The surface that this nanobody covered on its target, a YjgF-like protein from leotiomyceta, was made mostly of two loops. One, near the start of the chain, mixed hydrophobic side chains with glycines and an arginine. The other, near the end, presented a glutamate, a leucine, a proline and a phenylalanine.

Target sequence: MVYVSGSLGIDPSTGRFVEGTVADRTDQIFRNISAILQEAGSSLKNIVKVNIFLTDMSNFQIMNEAYAKNIPEGVKPVRTCVAVKELPFGSDVEIECIAALDAV

Starting nanobody: QVQLVESGGGSVQAGGSLRLSCAASGNTSSILVIGWFRQAPGKEREGVAALDPKFRMAYYADSVKGRFTVSLDNAKNTVYLQMNSLKPEDTALYYCAAEVDRKGLLLLDESSYDYWGQGTQVTVSA

Co-folded model of the target and the binder:
């Protein structure tokens, strides 16, 4: 199993959060998670659990649209989404996940 | 007002290690992020790492990821930069900096930081 700690919408090439809405930061988070999983011998299709933290639940629908676009077809991971008072570096979204390793 | 003092610089051979310290004083409860920066001769100052001390979460520039580690000692108001597997290209004047006014989502950008130390020299010989 691969345990991916909380990921933020930071573009690794610039060291900055991507501009735009929470959807844009969600897209970047999944690009970052995909890279981590691939290095560990897994991929987005193997995610089994996702925890999503927002600083404002009014962003849920915008985040959820980006989330759905990034999760592969098939059996979807179980998911929890909650609001928190604040997140690291002043981010508005953080996502962590657990993934199975690729079979053979 | 926040004051920052770096220490722990010196000379090492390639492959060696150094641990830098950034001691903070003054209104330290206002600090949102501590950043580490470096400036090599003839180059622009570049971000090395950022630490959110409340969450103890660190972000690293790609050039140092896996070799450098940031840690915090709350009791001493001191942030450390552990530098391992040092290379000649790590030679630079190293600064710590503090963000106290949130300036958005800038992280390793020096314009995000309000207070700066005077720097400590790190020299890595081949």

All structures and binding effects described here came from computation, and none was measured. Residues are numbered sequentially along each chain, without an antibody numbering scheme. Each trial mutated the binder and was compared with the baseline, the best design up to that point.

Trial 1 combined Met57Tyr, Leu106Phe and Leu107Ile, and the predicted call was no real difference. In CDR2, Tyr57 kept methionine's contacts with the target's Pro88 and Phe89, reached its Leu8 and hydrogen-bonded to its Gly6 backbone. In CDR3, Phe106 leaned on target Arg16, while Ile107 added contact with target Phe17 and a backbone hydrogen bond to target Gly15. The extra contacts brought no clear gain, and the starting design remained the baseline.

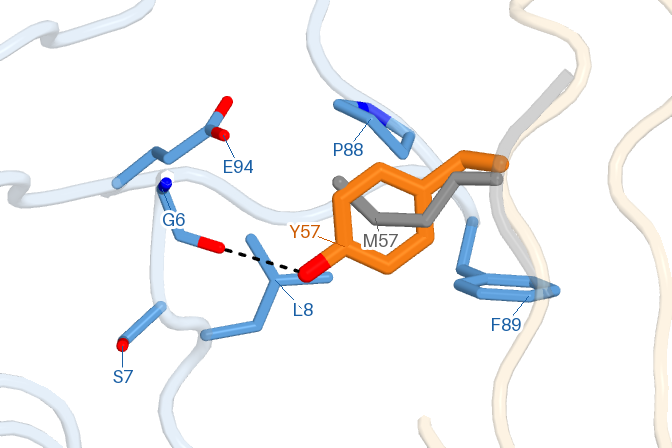
Met57Tyr near target Gly6, Leu8, Pro88 and Phe89, with the old side chain gray, the new one orange and target residues blue. Only one of the repeated predictions is pictured each time, with dashes for its possible hydrogen bonds; only those that persist from model to model count as bonds in the text.

In trial 2, Tyr59Gln in CDR2 was predicted to be roughly equivalent to the baseline. Tyrosine had rested against the target's Ile10 and Gly15; glutamine kept Ile10 and exchanged Gly15 for Phe89. An aromatic ring seemed dispensable here, but the mutation was not kept.

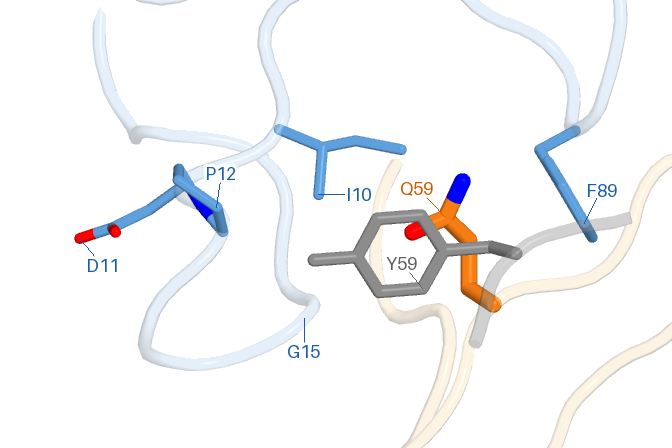
Tyr59Gln near target Ile10, Gly15 and Phe89.

With Met57Tyr, Leu105Gly and Leu107Ile engineered in for trial 3, the target was expected to find a tighter partner. Tyr57 again reached target Gly6 and Leu8, and Ile107 extended leucine's contacts to target Arg16 and Phe17. Gly105 gave up side-chain contact with target Phe17 and Arg25 but formed a backbone hydrogen bond with Phe17, as binder Leu108 now did with target Gly15. Removing a side chain may have let CDR3 lie closer, although no mutation was tested alone here. All three entered the baseline.

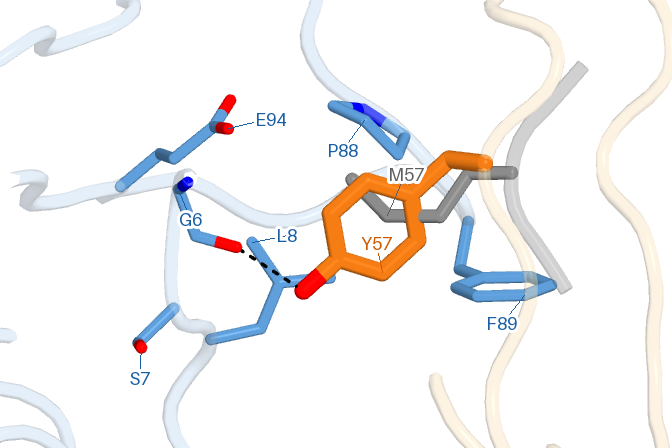
Met57Tyr beside target Gly6, Leu8, Pro88 and Phe89.

Predicted binding after Arg102Tyr, in trial 4, deteriorated sharply. This CDR3 arginine had lain against the target's Phe89 and hydrogen-bonded to its backbone. The variant could not be placed reliably on the target, so what the tyrosine did remained unknown.

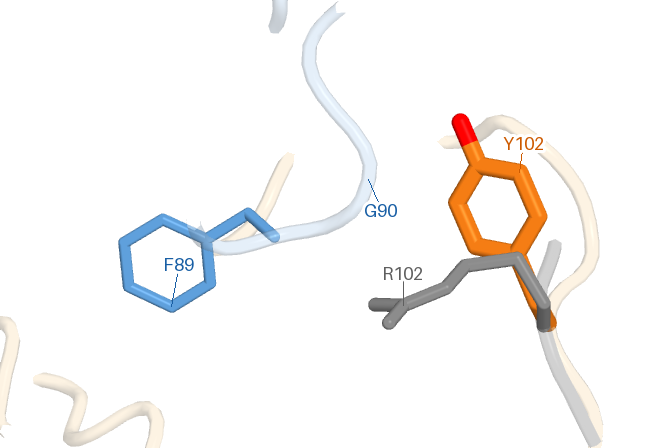
Arg102Tyr, laid onto the earlier design's pose, near target Phe89 and Gly90.

With Tyr57Met and Ile107Thr applied in trial 5, binding was predicted to be greatly reduced. Methionine lost the target's Gly6 and Leu8. Threonine hydrogen-bonded to target Gly15 and still touched Phe89, but let go of Ile10, Arg16 and Phe17, and binder Leu108 lost its backbone bond. A small polar residue probably filled this largely hydrophobic site poorly, though either mutation could have contributed.

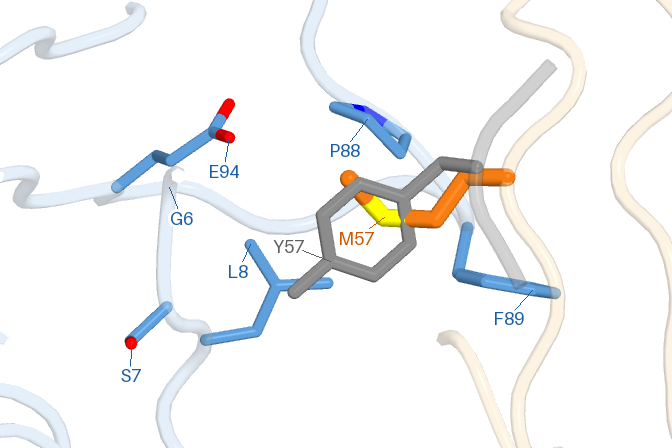
Tyr57Met near target Gly6, Leu8, Pro88 and Phe89.

Trial 6 paired Ile34Val in CDR1 with Arg56Glu in CDR2, and the computed call was better. Neither position held a steady contact with the target before or after, so the contacts did not explain the gain. Altered loop support or overall charge was a possible cause. Both mutations were carried forward.

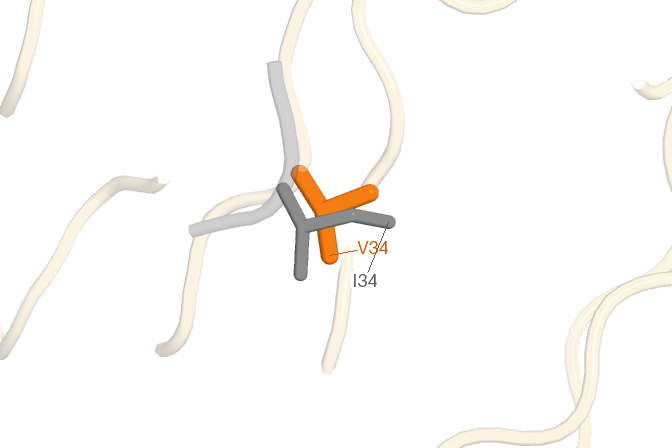
Ile34Val, with no target residue close enough to be drawn.

Set against this baseline, Leu51Phe with Leu106Pro was predicted to be worse in trial 7. Position 51 only grazed the target's Phe89 with either side chain, and proline, like leucine, touched target Arg16. Binder Ile107 traded its Arg16 contact for a backbone bond to target Gly15. Proline's rigidity or phenylalanine's bulk may have distorted a loop.

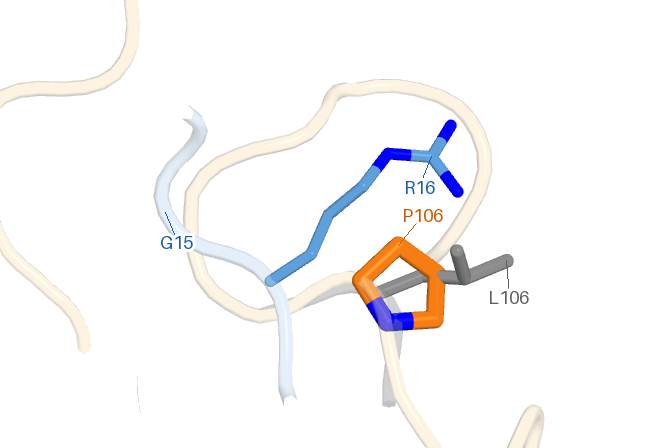
Leu106Pro near target Gly15 and Arg16.

Once Val33Thr, Tyr57Met and Ile107Thr were built in for trial 8, the target was expected to find a much looser partner. No dependable model of the complex emerged. All three original residues had touched the target's Phe89, and the threonines put hydroxyl groups where hydrocarbon had been. Since two of these mutations had already fared badly together, the effect of Val33Thr was unclear.

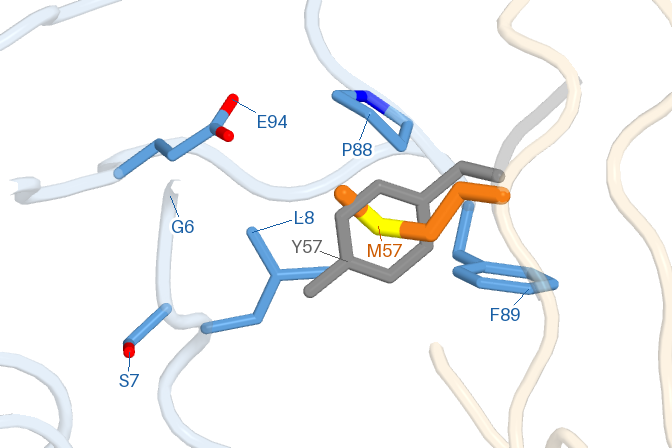
Tyr57Met with target Gly6, Leu8, Pro88 and Phe89.

In trial 9, modelled binding after Asp52Val, Arg102His and Gly105Leu fell steeply, and the binder's placement became uncertain. Binder Asp52 had hydrogen-bonded to the target's Phe89 backbone, which a valine side chain cannot do. Arg102 had also touched Phe89, and Gly105 had bonded to the backbone of target Phe17. Any of the three changes could have been responsible.

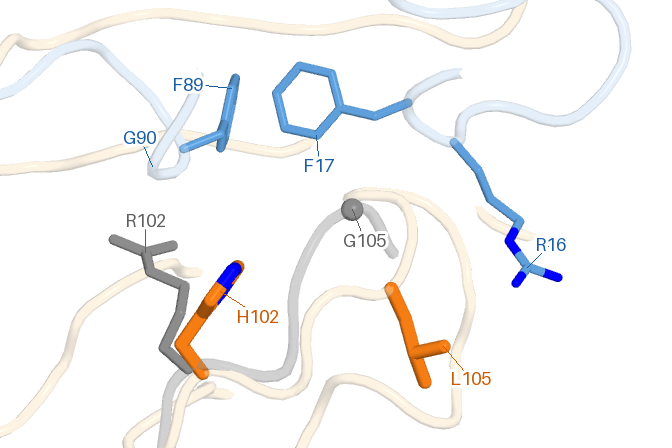
Arg102His and Gly105Leu, laid onto the earlier design's pose, near target Arg16, Phe17, Phe89 and Gly90.

With Tyr57Trp and Leu106Asp in place for trial 10, predicted binding was much weaker. Tryptophan reached as far as the target's Glu94 but lacked tyrosine's hydrogen bond to Gly6. Asp106 turned leucine's contact with target Arg16 into a salt bridge, while binder Gly105 lost its backbone bond and Ile107 lost touch with Arg16. A larger ring and a new charge pair apparently could not make up for those losses.

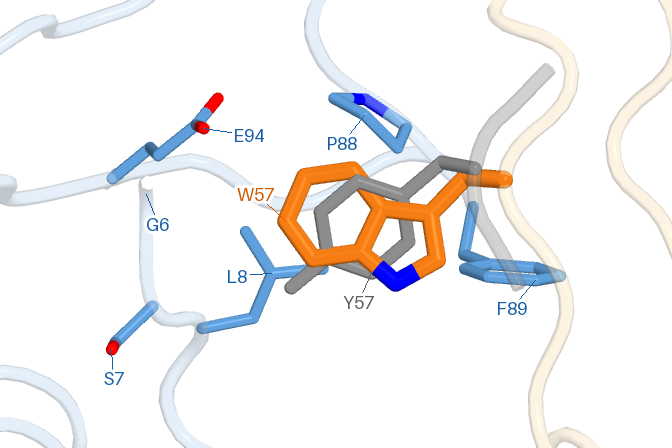
Tyr57Trp near target Gly6, Leu8, Pro88, Phe89 and Glu94.

Trial 11 tested Tyr57Met alone, and the predicted call was worse. Methionine still touched the target's Leu8, Pro88 and Phe89, but the hydrogen bond to the Gly6 backbone was gone. This isolated a contribution from Tyr57 and suggested that its value lay in combining a hydrophobic ring with a hydroxyl group.

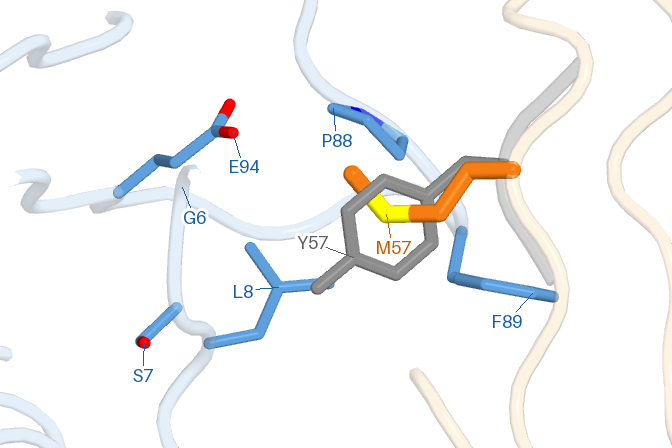
Tyr57Met alongside target Gly6, Leu8, Pro88 and Phe89.

Compared with the baseline, Val33Leu in CDR1 was computed to be far worse in trial 12. Both residues touched the target's Phe89, but with leucine present, binder Arg102 no longer did. The longer side chain probably crowded the space around the ring, where hydrophobicity alone was not enough.

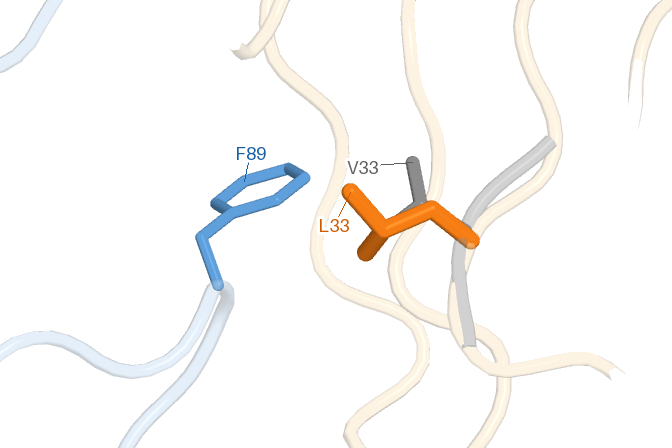
Val33Leu next to target Phe89.

When Ser112Gly was introduced into CDR3 in trial 13, the target was predicted to gain a tighter partner. Neither serine nor glycine made lasting contact, but binder Ile107 acquired a backbone hydrogen bond to target Gly15. Glycine's conformational freedom may have helped the loop settle, although that bond had also appeared in variants that did not improve. The mutation joined the baseline.

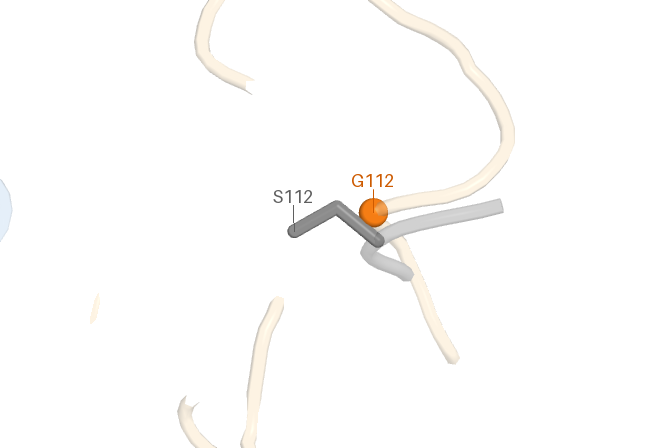
Ser112Gly, with no target residue near enough to be drawn.

Predicted binding after Gly105Ala, in trial 14, declined. Alanine preserved the backbone hydrogen bond to the target's Phe17 and added a contact with that residue, so no lost contact explained the result. The loop may have needed a backbone shape that glycine adopts more easily.

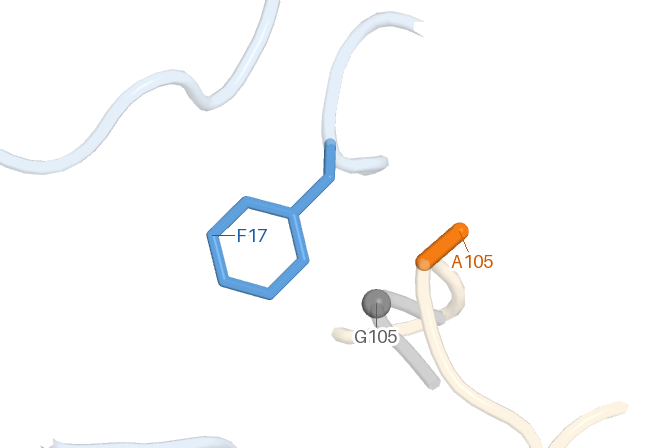
Gly105Ala next to target Phe17.

With Ala50Leu, Leu51Ile and Asp109Gln applied in trial 15, binding was expected to be greatly reduced. Position 50 still touched the target's Phe89, and position 51 still only brushed it. Gln109 hydrogen-bonded to the backbone of target Thr14 but forfeited aspartate's salt bridge with Arg16, from which binder Leu106 also parted. The lost charge pair and added bulk beside Phe89 were both plausible causes.

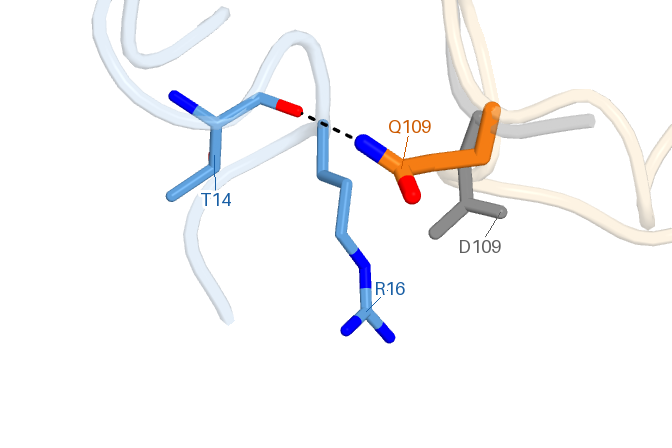
Asp109Gln near target Thr14 and Arg16.

Trial 16 made Leu51Gly, and the modelled call was worse. Contact with the target's Phe89 was marginal before and after, which offered no explanation. Leucine may instead have supported CDR2 from within the binder.

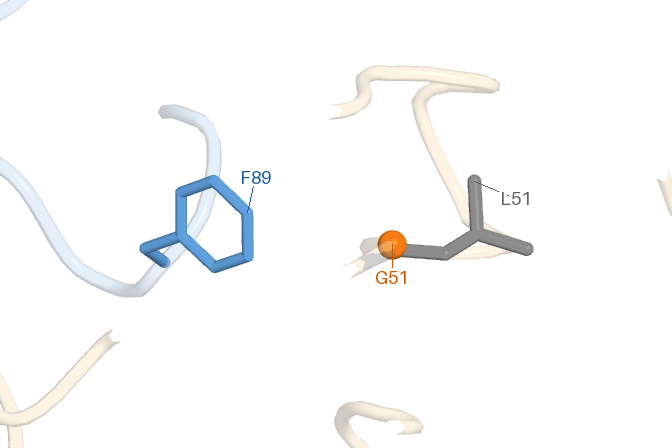
Leu51Gly near target Phe89.

In trial 17, Arg102Tyr was predicted to be worse than the updated baseline. Arginine by then touched the target's Phe89 without a hydrogen bond; tyrosine kept that contact, bonded to the Phe89 backbone and reached target Gly90. However, binder Ile107 lost its backbone bond to target Gly15, suggesting that a local gain had unsettled the rest of CDR3.

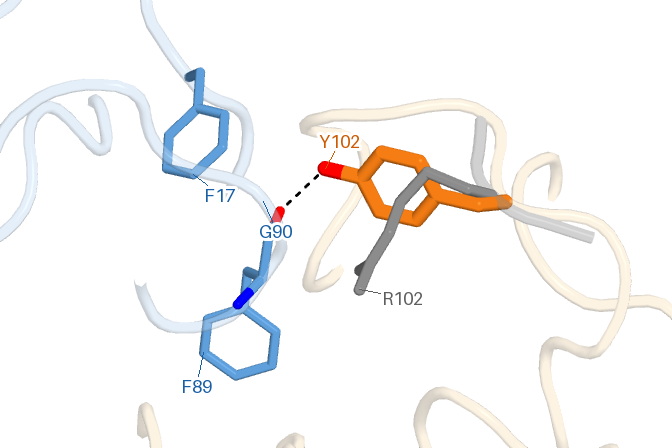
Arg102Tyr near target Phe17, Phe89 and Gly90.

With Leu51Tyr, Lys54Arg and Tyr57Lys engineered in for trial 18, the target was expected to find a far looser partner. The complex had no trustworthy geometry. Leu51 had hardly met the target, Lys54 had formed a salt bridge with its Glu86, and Tyr57 had lain among its Leu8, Pro88 and Phe89. A charged lysine probably suited that hydrophobic spot badly, but its effect was not isolated.

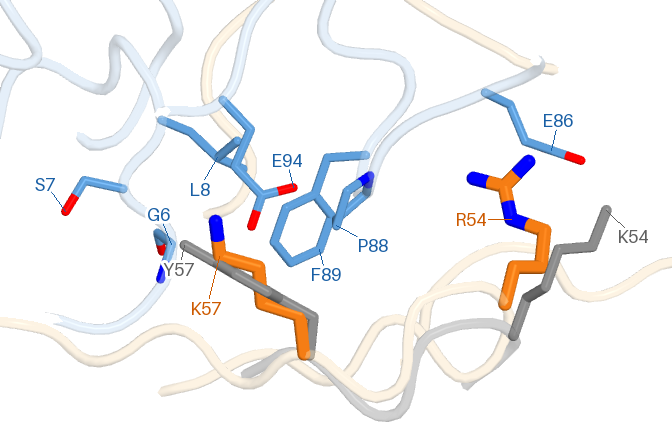
Tyr57Lys and Lys54Arg, laid onto the earlier design's pose, near target Gly6, Leu8, Glu86, Pro88 and Phe89.

In trial 19, computed binding after Tyr59Trp and Leu108Phe dropped sharply, and the binder's position could not be established. Tyr59 had touched the target's Ile10 and Phe89, while Leu108 had rested on target Gly15 and bonded to its backbone. One or both larger side chains may have lacked room.

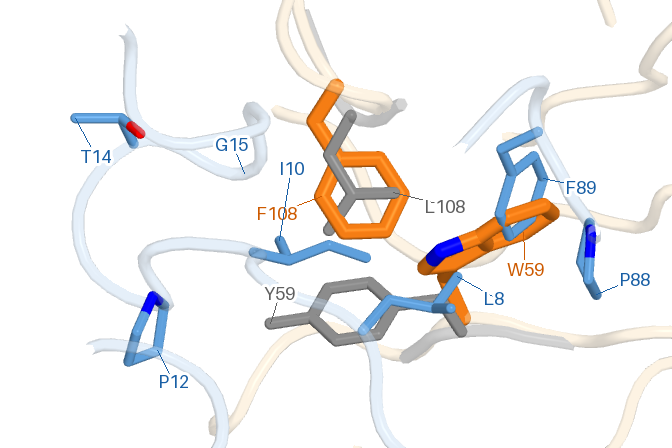
Tyr59Trp and Leu108Phe, laid onto the earlier design's pose, near target Ile10, Gly15 and Phe89.

The best design overall was the baseline set in trial 13, carrying Ile34Val, Arg56Glu, Met57Tyr, Leu105Gly, Leu107Ile and Ser112Gly. It was predicted to bind far better than the starting nanobody, and its interface was modelled with confidence.

Final sequence: QVQLVESGGGSVQAGGSLRLSCAASGNTSSILVVGWFRQAPGKEREGVAALDPKFEYAYYADSVKGRFTVSLDNAKNTVYLQMNSLKPEDTALYYCAAEVDRKGGLILDESGYDYWGQGTQVTVSA

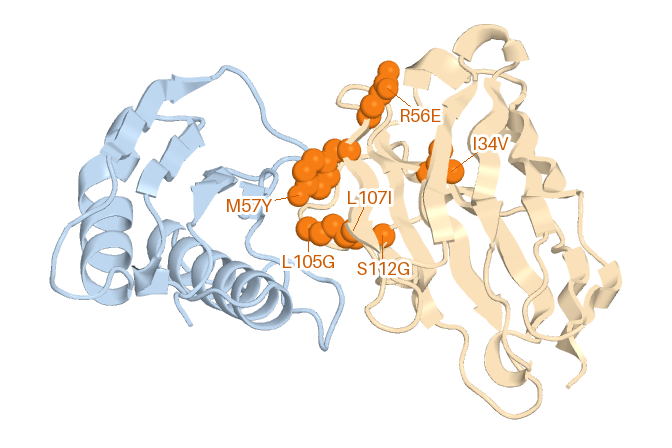
The whole final complex, with the target pale blue, the binder pale orange and side chains that differ from the start as orange spheres.

The predictions favored a binder that closely surrounded the target's Phe89, using compact Val33 and Ala50, hydrogen-bonding Asp52 and the long side chain of Arg102. At binder position 57 they favored tyrosine, whose ring met target Leu8, Pro88 and Phe89 while it bonded to the Gly6 backbone. Position 59 tolerated glutamine in the starting design. Binder Phe55 covered target Glu86 to Pro88, and the favored designs kept salt bridges from binder Lys54 to target Glu86 and from binder Asp109 to target Arg16, though these residues were never changed alone.

Along the target's Gly15 to Phe17, the predictions favored backbone hydrogen bonds from CDR3, with glycine at binder position 105 and hydrophobic Ile107 spanning both target loops. Away from the contact surface, they preferred Leu51, Gly112 and the Val34 and Glu56 pair. They disfavored leucine at 33, tyrosine at 102, even a methyl group at 105, and combinations that put polar or charged residues into the hydrophobic center. Additional contacts were no guarantee of a better prediction, particularly when they came with the loss of existing backbone hydrogen bonds.